Substitutions in a minibinder against an archaeal nucleotidyl transferase domain protein

The binder covered a largely helical surface, with both charged and hydrophobic side chains, on a polymerase nucleotidyl transferase domain-containing protein from Candidatus Bathyarchaeota archaeon. All structures and binding effects described here were computed, not measured.

Target sequence: MSHQTCLEVVKRNRYKIRESVEEFLDIRQLRAVEIFVFKSRVTGTCKPYSDIDIYVQLDEKHRGLVALEGGLWADKRVLHKGVYNIPSPIIEIIQEGEHKGREITLDITLGIDSVPPLPTKYIGKKWFMKLSDVI

Starting 77-residue minibinder: SIDRADARRFKAELEQALQEYRRRRRDLEARGGSGSERAEARRAALRSLYSIYHRYMADYPDDPELFRLLKRFLQRI

Predicted starting complex, target first:
């Protein structure tokens, strides 16, 4: 997939993405300092069915909440992933071609850092951008 | 750190919210509530637990025990 093709999925679904992120935050009574898209949709290494990865920066006062999410692995970057099996929103279902029927879902990561976490496989790449800059 | 009296009150509020959710869940089961109604009951319970958490967070902003306790209750809905 090209960089432009990977980001086009984000752009064409911008209203559903915003609505989903806002609902997620509203239920949890959290306010975003900033919202980023990151990982393969930004680096241009996405597959057609890749998740849309969103990072929400929270106020530093939420350090405890972010630090204790997930228990065992105590990952400072993930809140509620895997807790209570709350389904990831389906943003788009691929309508044609080899991957017809595959679901593109939204994956939300919370943190207090002003930059999303850098996965090892994206070292040396531009791997995030503000959601507002995409849409 | 959260003092003992506030910790007991916090837990009691979380327990009360959980019991309200369980009552609503039982009512929906008895009358054959829809999947949409069950989802709304869970969302309302989540909102209630987080509302309680944030009130105590305002007074104890760096206490990790608050989220640890919240997490225990989140796992029960």
């Amino acid at each position: 997939m090209s960089h432009q093709t990977c980001l086009e999925v984000v752009k064409r679904n911008r209203y559903k993405i915003r609505e989903s992120v806002e609902e997620f935050l509203d239920i949890r009574q959290l306010r975003a300092v900033e919202i980023f898209v990151f990982k393969s949709r930004v680096t241009g290494t996405c597959k057609p069915y890749s998740d849309i990865d969103i990072y929400v920066q929270l106020d530093e006062k939420h350090r405890g909440l972010v630090a204790l999410e997930g228990g065992l692995w105590a990952d400072k970057r993930v809140l509620h992933k895997g807790v209570y099996n709350i389904p990831s929103p389906i943003i788009e279902i691929i309508q044609e071609g080899e991957h017809k029927g595959r679901e593109i879902t939204l994956d939300i990561t919370l943190g207090i850092d002003s930059v999303p976490p850098l996965p090892t496989k994206y070292i040396g790449k531009k791997w995030f951008m503000k959601l507002s800059d995409v849409i | 750190s959260i003092d003992r009296a506030d910790a007991r009150r916090f837990k009691a509020e979380l327990e009360q919210a959980l019991q309200e959710y369980r009552r609503r869940r039982r009512d929906l089961e008895a009358r054959g509530g829809s999947g949409s109604e069950r989802a709304e009951a869970r969302r309302a319970a989540l909102r209630s637990l987080y509302s309680i958490y944030h009130r105590y967070m305002a007074d104890y902003p760096d206490d990790p025990e608050l989220f640890r306790l919240l997490k225990r209750f989140l796992q029960r809905i």

On binder helix 2, Arg43, Leu46 and Arg47 surrounded target Ile27, while Tyr50 and His54 met target Arg28 and Gln29. On helix 3, Phe67 lay against target Leu65 and Leu68. Each step altered the parent, meaning the best design so far. Residues belong to the binder unless assigned to the target.

Step 1. Arg47Trp and Arg76Glu were introduced together. Arg47 had formed a salt bridge with target Asp26, rested on target Ile27 and made a backbone hydrogen bond to target Gln29; Arg76 had no lasting contact. Under these substitutions, the predicted interface became far weaker. No reliable binding position emerged, possibly because tryptophan could not pair with the aspartate's charge.

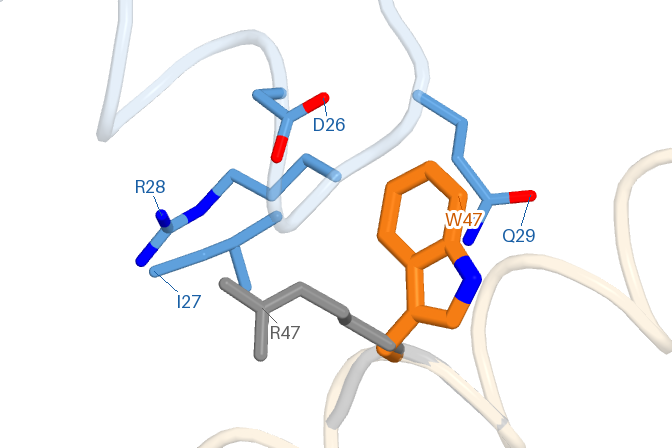
Arg47Trp overlaid on the parent pose beside target Asp26 to Gln29, with the old side chain gray, the new orange and target residues blue. Only one of the repeated predictions is pictured each time, with dashes for its possible hydrogen bonds; the discussion ignores those that don't recur across predictions.

Step 2. Arg47Tyr, His54Leu and Gln75Tyr replaced that arginine, a histidine hydrogen-bonded to the backbone of target Arg28 and Gln29, and a noncontacting glutamine. The variant's predicted affinity sank far below the parent's. Its placement was uncertain, plausibly because helix 2 had lost polar anchors.

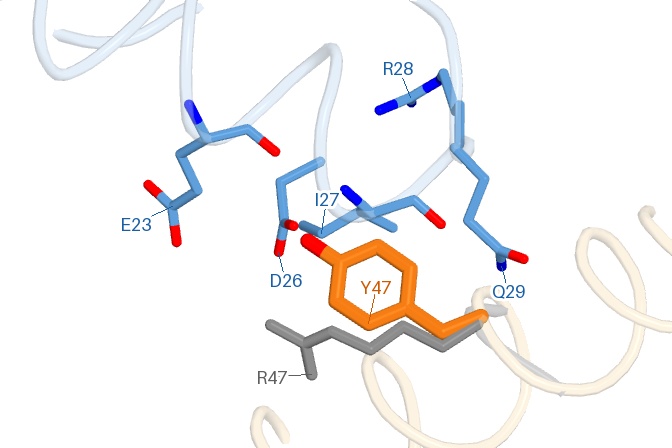
Arg47Tyr overlaid on the parent pose near target Asp26 and Ile27.

Step 3. Phe67Tyr added a hydroxyl to the ring touching target Leu65 and Leu68, while Arg72Thr and Arg76Tyr changed noncontacting positions. Once these were in the sequence, expected affinity was essentially unchanged, and the parent was kept. Tyr67 retained both leucine contacts and reached target Gly64, suggesting that the hydroxyl was tolerated.

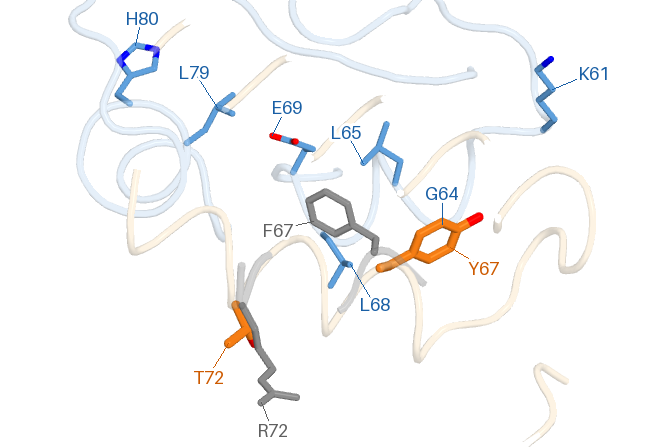
Phe67Tyr and Arg72Thr with target Gly64, Leu65 and Leu68.

Step 4. Asp3Thr, Met57Lys and Asp62Asn replaced two noncontacting loop aspartates and a methionine that grazed target Lys61. Modelled binding dropped. The binder shifted: Arg43 gained a salt bridge to target Glu23, His54 lost its hydrogen bond to target Gln29, and none of the new residues held a contact. The more positive net charge may have favored a poorer fit.

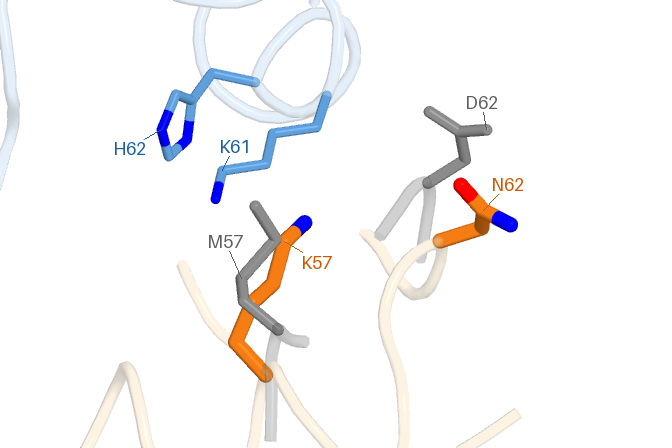
Met57Lys and Asp62Asn with target Lys61 and His62.

Step 5. Arg43Tyr, Phe73Leu and Ile77Val changed a residue resting on target Ile27, a noncontacting one, and the terminal residue brushing target Tyr84. The computed result was a steep decline from the parent. No dependable pose remained; tyrosine may have fitted poorly near acidic target Glu23 and Asp26, although its effect was not isolated.

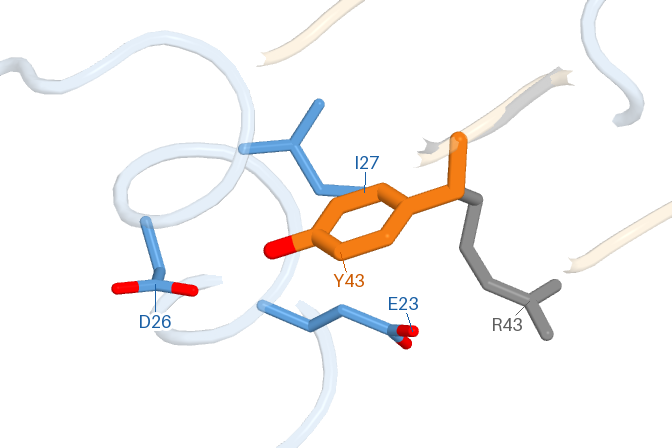
Arg43Tyr overlaid on the parent pose near target Glu23, Asp26 and Ile27.

Step 6. Tyr53Trp, Phe67Tyr and Leu74Phe enlarged three side chains. Tyr53 had grazed target Leu65, Phe67 had covered target Leu65 and Leu68, and Leu74 had no stable partner. Under these substitutions, the predicted interface weakened. Trp53 met target Leu65, Phe74 met target Val83, and Tyr67 hydrogen-bonded to target Asp75 and the target Gly71 backbone. However, the binder moved, drawing Leu46 and Arg47 off target Ile27, which perhaps outweighed those gains.

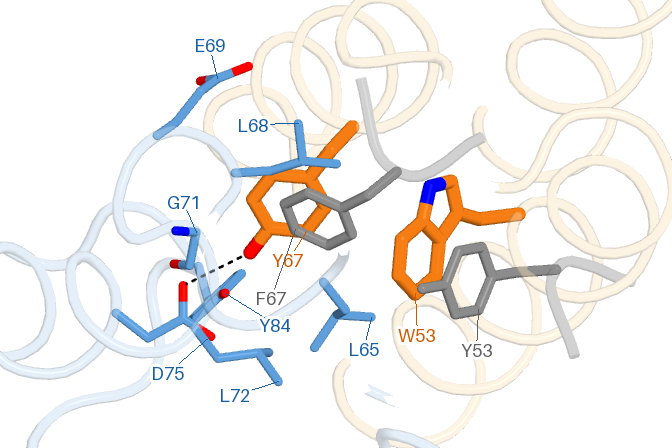
Phe67Tyr and Tyr53Trp with target Leu65, Gly71 and Asp75.

Step 7. Arg47Leu and His54Trp replaced the polar partners of the target's Asp26 to Gln29 stretch, alongside noncontacting Arg72Met. The variant's computed affinity fell far below the parent's. It could not be placed reliably, consistent with this stretch needing more than hydrophobic bulk.

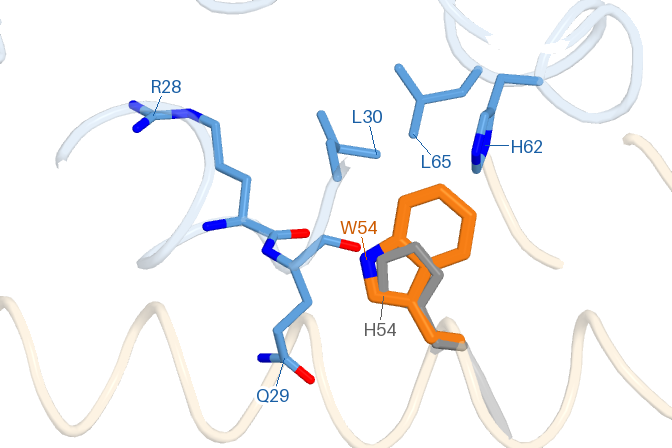
His54Trp overlaid on the parent pose near target Arg28 and Gln29.

Step 8. Arg47Leu and Phe67Trp replaced the partner of target Asp26 and the ring on target Leu65 and Leu68. With both in the sequence, expected affinity was much lower. The pose was unresolved; the missing charge, the larger ring or both could have been responsible.

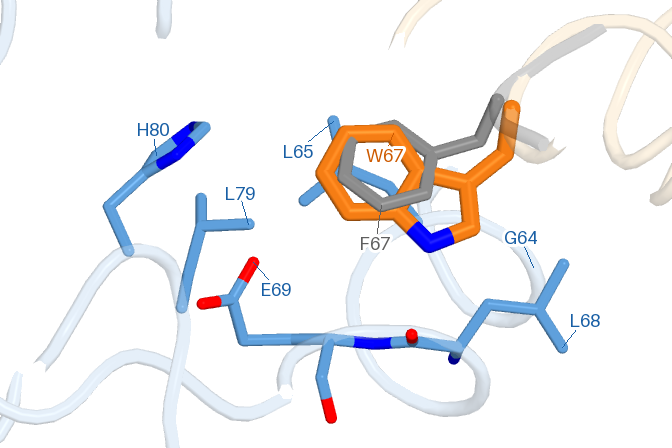
Phe67Trp overlaid on the parent pose near target Leu65 and Leu68.

Step 9. Leu46Met changed a residue lying against target Ile27 and Ile86, and Gln75Arg changed one without a stable partner. Predicted binding rose, and this variant became the parent. Met46 kept both contacts, Arg75 reached target Val83, and Phe67 added target Trp73. Methionine's flexibility or arginine's reach may have improved the fit.

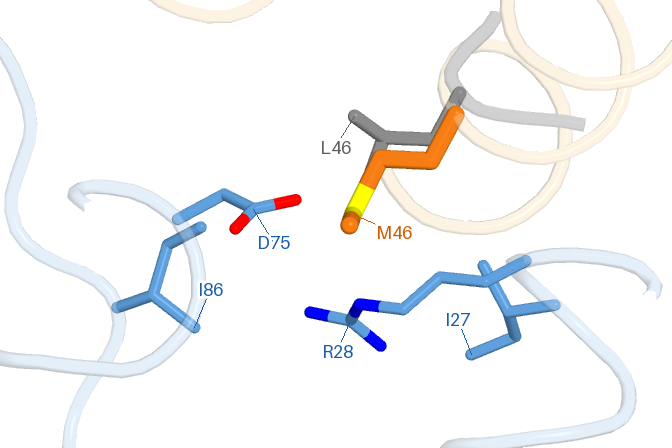
Leu46Met with target Ile27 and Ile86.

Step 10. Arg47Met and Arg75Lys replaced the arginines bridging to target Asp26 and touching target Val83, respectively. The prediction was a large decline from the parent. No trustworthy pose was found, probably because methionine offered length without charge, though Lys75 may have contributed.

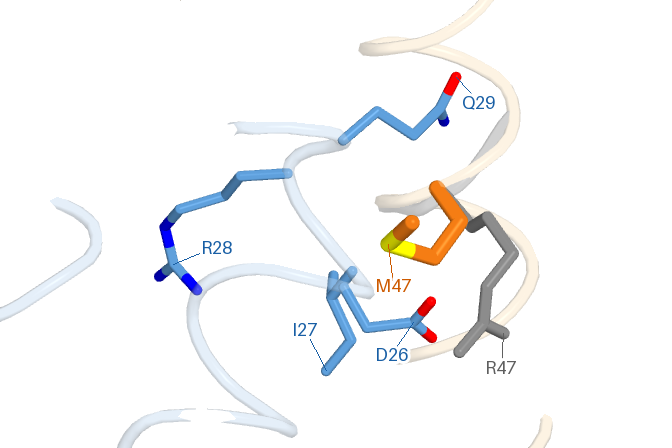
Arg47Met overlaid on the parent pose near target Asp26 and Ile27.

Step 11. Tyr53Trp, Phe67Met and Phe73Leu replaced a ring grazing target Leu65, another covering target Leu65, Leu68 and Trp73, and a noncontacting one. Under these substitutions, the modelled interface became weaker. The binder shifted, with Trp53 on target Leu65 and Met67 on target Leu68 and Leu72. Both Trp53 variants had moved, suggesting that the indole displaced the binder.

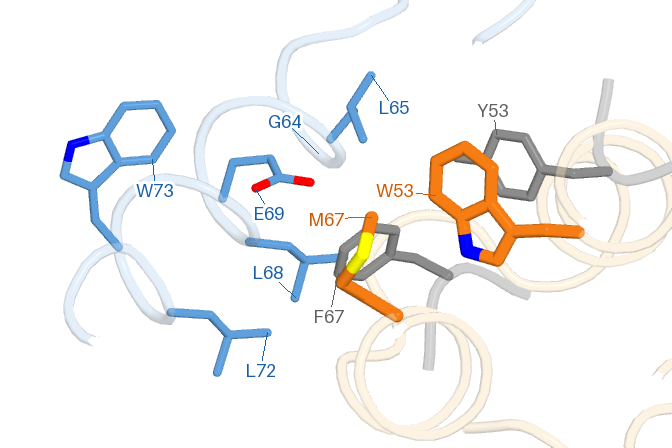
Phe67Met and Tyr53Trp with target Leu65, Leu68 and Leu72.

Step 12. Met46Trp and Tyr53His altered the contact with target Ile27 and Ile86 and the light touch on target Leu65. The variant's predicted affinity sank far below the parent's. Its position was uncertain, perhaps because a rigid indole did not fit between the isoleucines, though His53 could also have mattered.

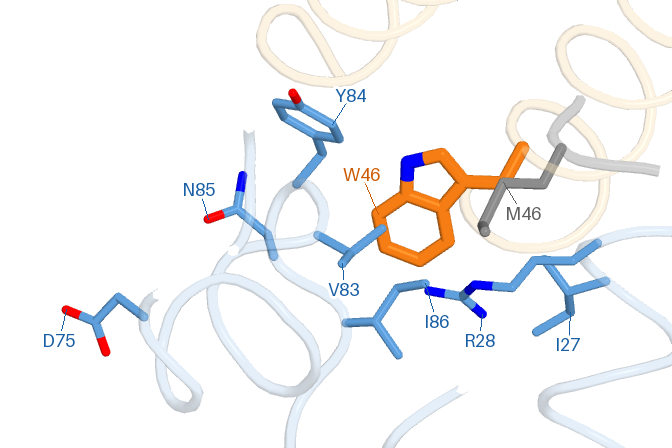
Met46Trp with target Ile27, Tyr84 and Ile86.

Step 13. Arg43Pro, Arg47Tyr and Phe67Trp replaced both arginines on target Ile27 and the ring on target Leu65, Leu68 and Trp73. Once they were present, computed affinity was much lower. No credible pose emerged. Tyrosine could not bridge to target Asp26, and proline may also have distorted helix 2.

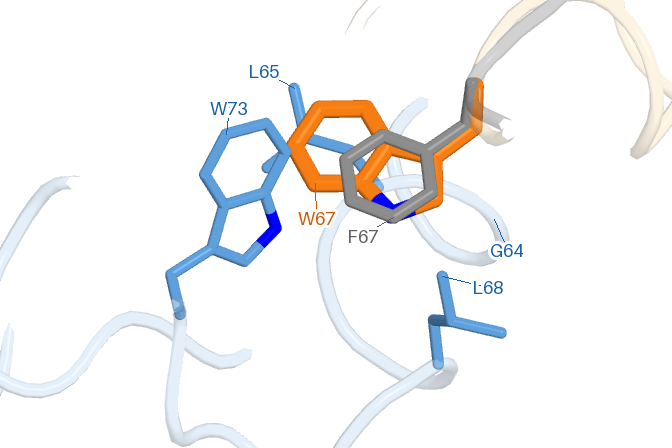
Phe67Trp overlaid on the parent pose near target Leu65, Leu68 and Trp73.

Step 14. Arg47Lys, Ser51Ala and Phe67Leu changed the partner of target Asp26, a serine grazing target Gln29, and that same ring. Modelled binding rose, and all three were carried forward. Lys47 kept the salt bridge and lay against target Ile27 and Gln29, while Ala51 remained marginal. Leu67 met target Gly64 and Leu65, and Lys71 gained target Leu68. Among replacements at position 47, only lysine preserved the charge, which likely explained its acceptance; the source of the gain was not isolated.

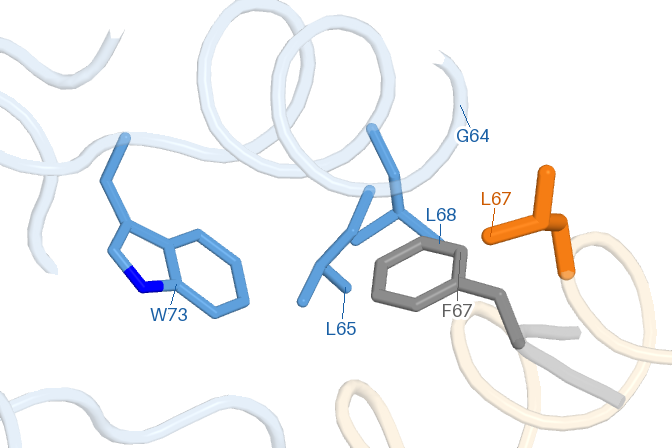
Phe67Leu with target Gly64, Leu65 and Leu68.

Step 15. Tyr21His and Arg72Glu altered noncontacting residues on helices 1 and 3. The prediction showed no real departure from the parent, which was retained. Asp62 gained a hydrogen bond to the target Gly64 backbone, but neither new residue engaged the target, presumably explaining the neutral result.

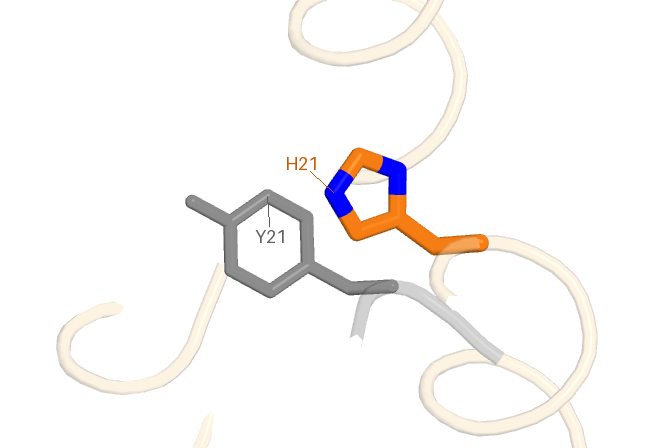
Tyr21His, with no target residue close enough to draw.

Step 16. Leu18Val, Asp62Asn and Lys71Gly replaced a noncontacting leucine, a loop aspartate grazing target Lys61 and Gly64, and a lysine on target Leu68 and Leu72. Under these substitutions, the predicted interface became stronger, giving a new parent. Asn62 hydrogen-bonded to the backbone of target Lys61 and Gly64. Gly71 made little contact, but Leu70 reached target Leu68 and Tyr50 reached target Ile27. Lys47 and His54 stopped packing against target Gln29, although Lys47 gained a backbone hydrogen bond to it. An amide donor and reduced bulk may have allowed closer seating. Asp62Asn had also appeared in step 4, so any benefit seemed to depend on context.

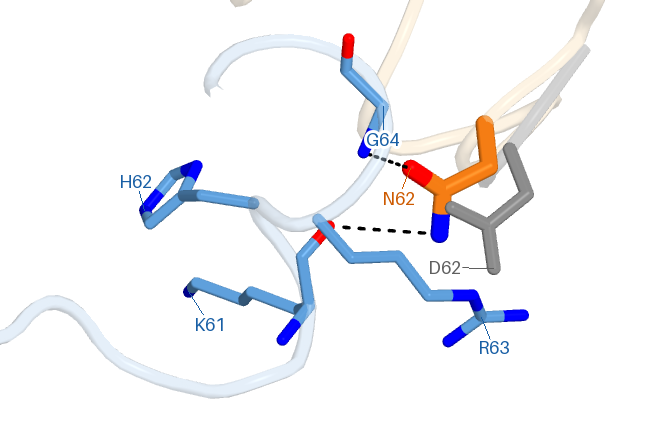
Asp62Asn with target Lys61 and Gly64.

Step 17. Arg42Lys, Ala51Gly and Arg75Leu were combined. Arg42 had hydrogen-bonded to the backbone of target Gly82 and Val83, Ala51 had grazed target Gln29, and Arg75 had touched target Leu72 and bridged to target Asp75. The variant's expected affinity stayed about level, and the parent stood. Lys42 disengaged, Gly51 remained marginal and Leu75 kept only target Leu72, suggesting that the lost polar contacts contributed little.

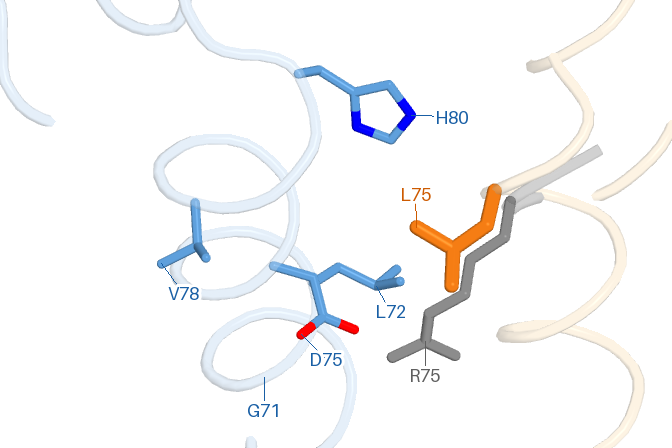
Arg75Leu with target Leu72 and Asp75.

Step 18. Arg76Asn and Ile77Thr changed the C terminus, where only Ile77 had brushed target Val83. With both present, computed affinity was essentially unchanged, and neither was kept. Lys47 regained packing against target Gln29, but the new residues held no contacts, so the terminus appeared peripheral.

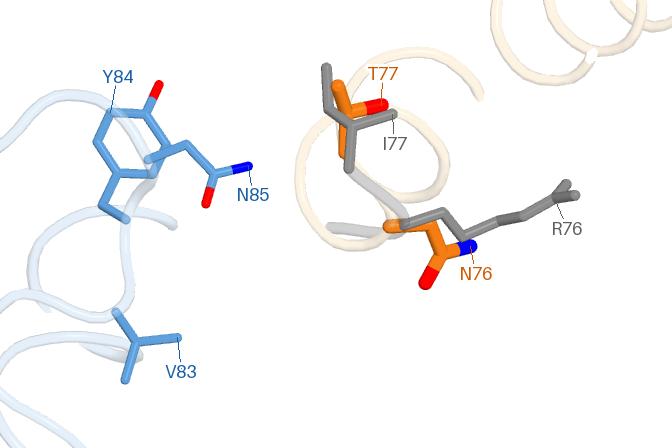
Ile77Thr and Arg76Asn with target Val83, Tyr84 and Asn85.

Step 19. Tyr50Glu, Tyr53Phe and Arg76Tyr were combined. Tyr50 had lain across target Ile27 and Arg28 and hydrogen-bonded to target Glu69, Tyr53 had touched target Leu65, and Arg76 had no partner. The predicted result was a large decline from the parent. The pose was indeterminate; Glu50 plausibly sacrificed ring packing and repelled target Glu69.

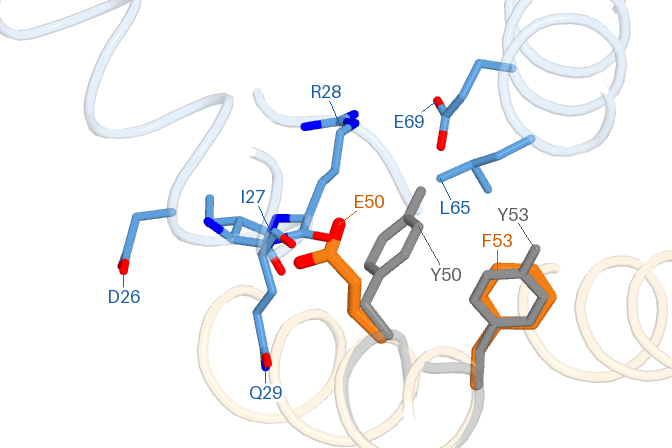
Tyr50Glu and Tyr53Phe overlaid on the parent pose near target Ile27, Arg28, Leu65 and Glu69.

The best design came from step 16 and was predicted to bind far better than the start. It carried Leu18Val, Leu46Met, Arg47Lys, Ser51Ala, Asp62Asn, Phe67Leu, Lys71Gly and Gln75Arg.

Final sequence: SIDRADARRFKAELEQAVQEYRRRRRDLEARGGSGSERAEARRAAMKSLYAIYHRYMADYPNDPELLRLLGRFLRRI

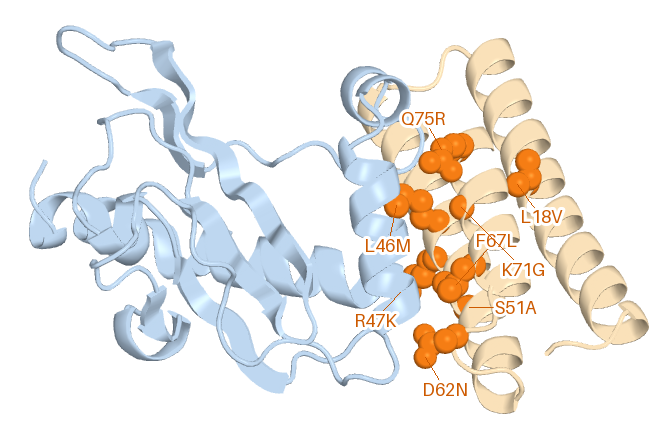
The final complex, with the target pale blue, the binder pale orange and side chains differing from the start as orange spheres.

Although substitutions were never tested singly, the predictions favored an anchor on helix 2: lysine or arginine at 47 for target Asp26, an aliphatic chain such as methionine at 46 for target Ile27, and retention of Arg43, Tyr50 and His54 for packing and polar bonds. Elsewhere they favored an amide at 62 for the target backbone, together with a small residue at 71 and leucines at 67, 70 and 74 over target Leu68 and Leu72. Positions 42, 72 and 75 to 77 appeared more permissive. The predictions disfavored variants with an uncharged residue at 47, glutamate at 50, tyrosine or proline at 43, or tryptophan at 46, 53, 54 or 67.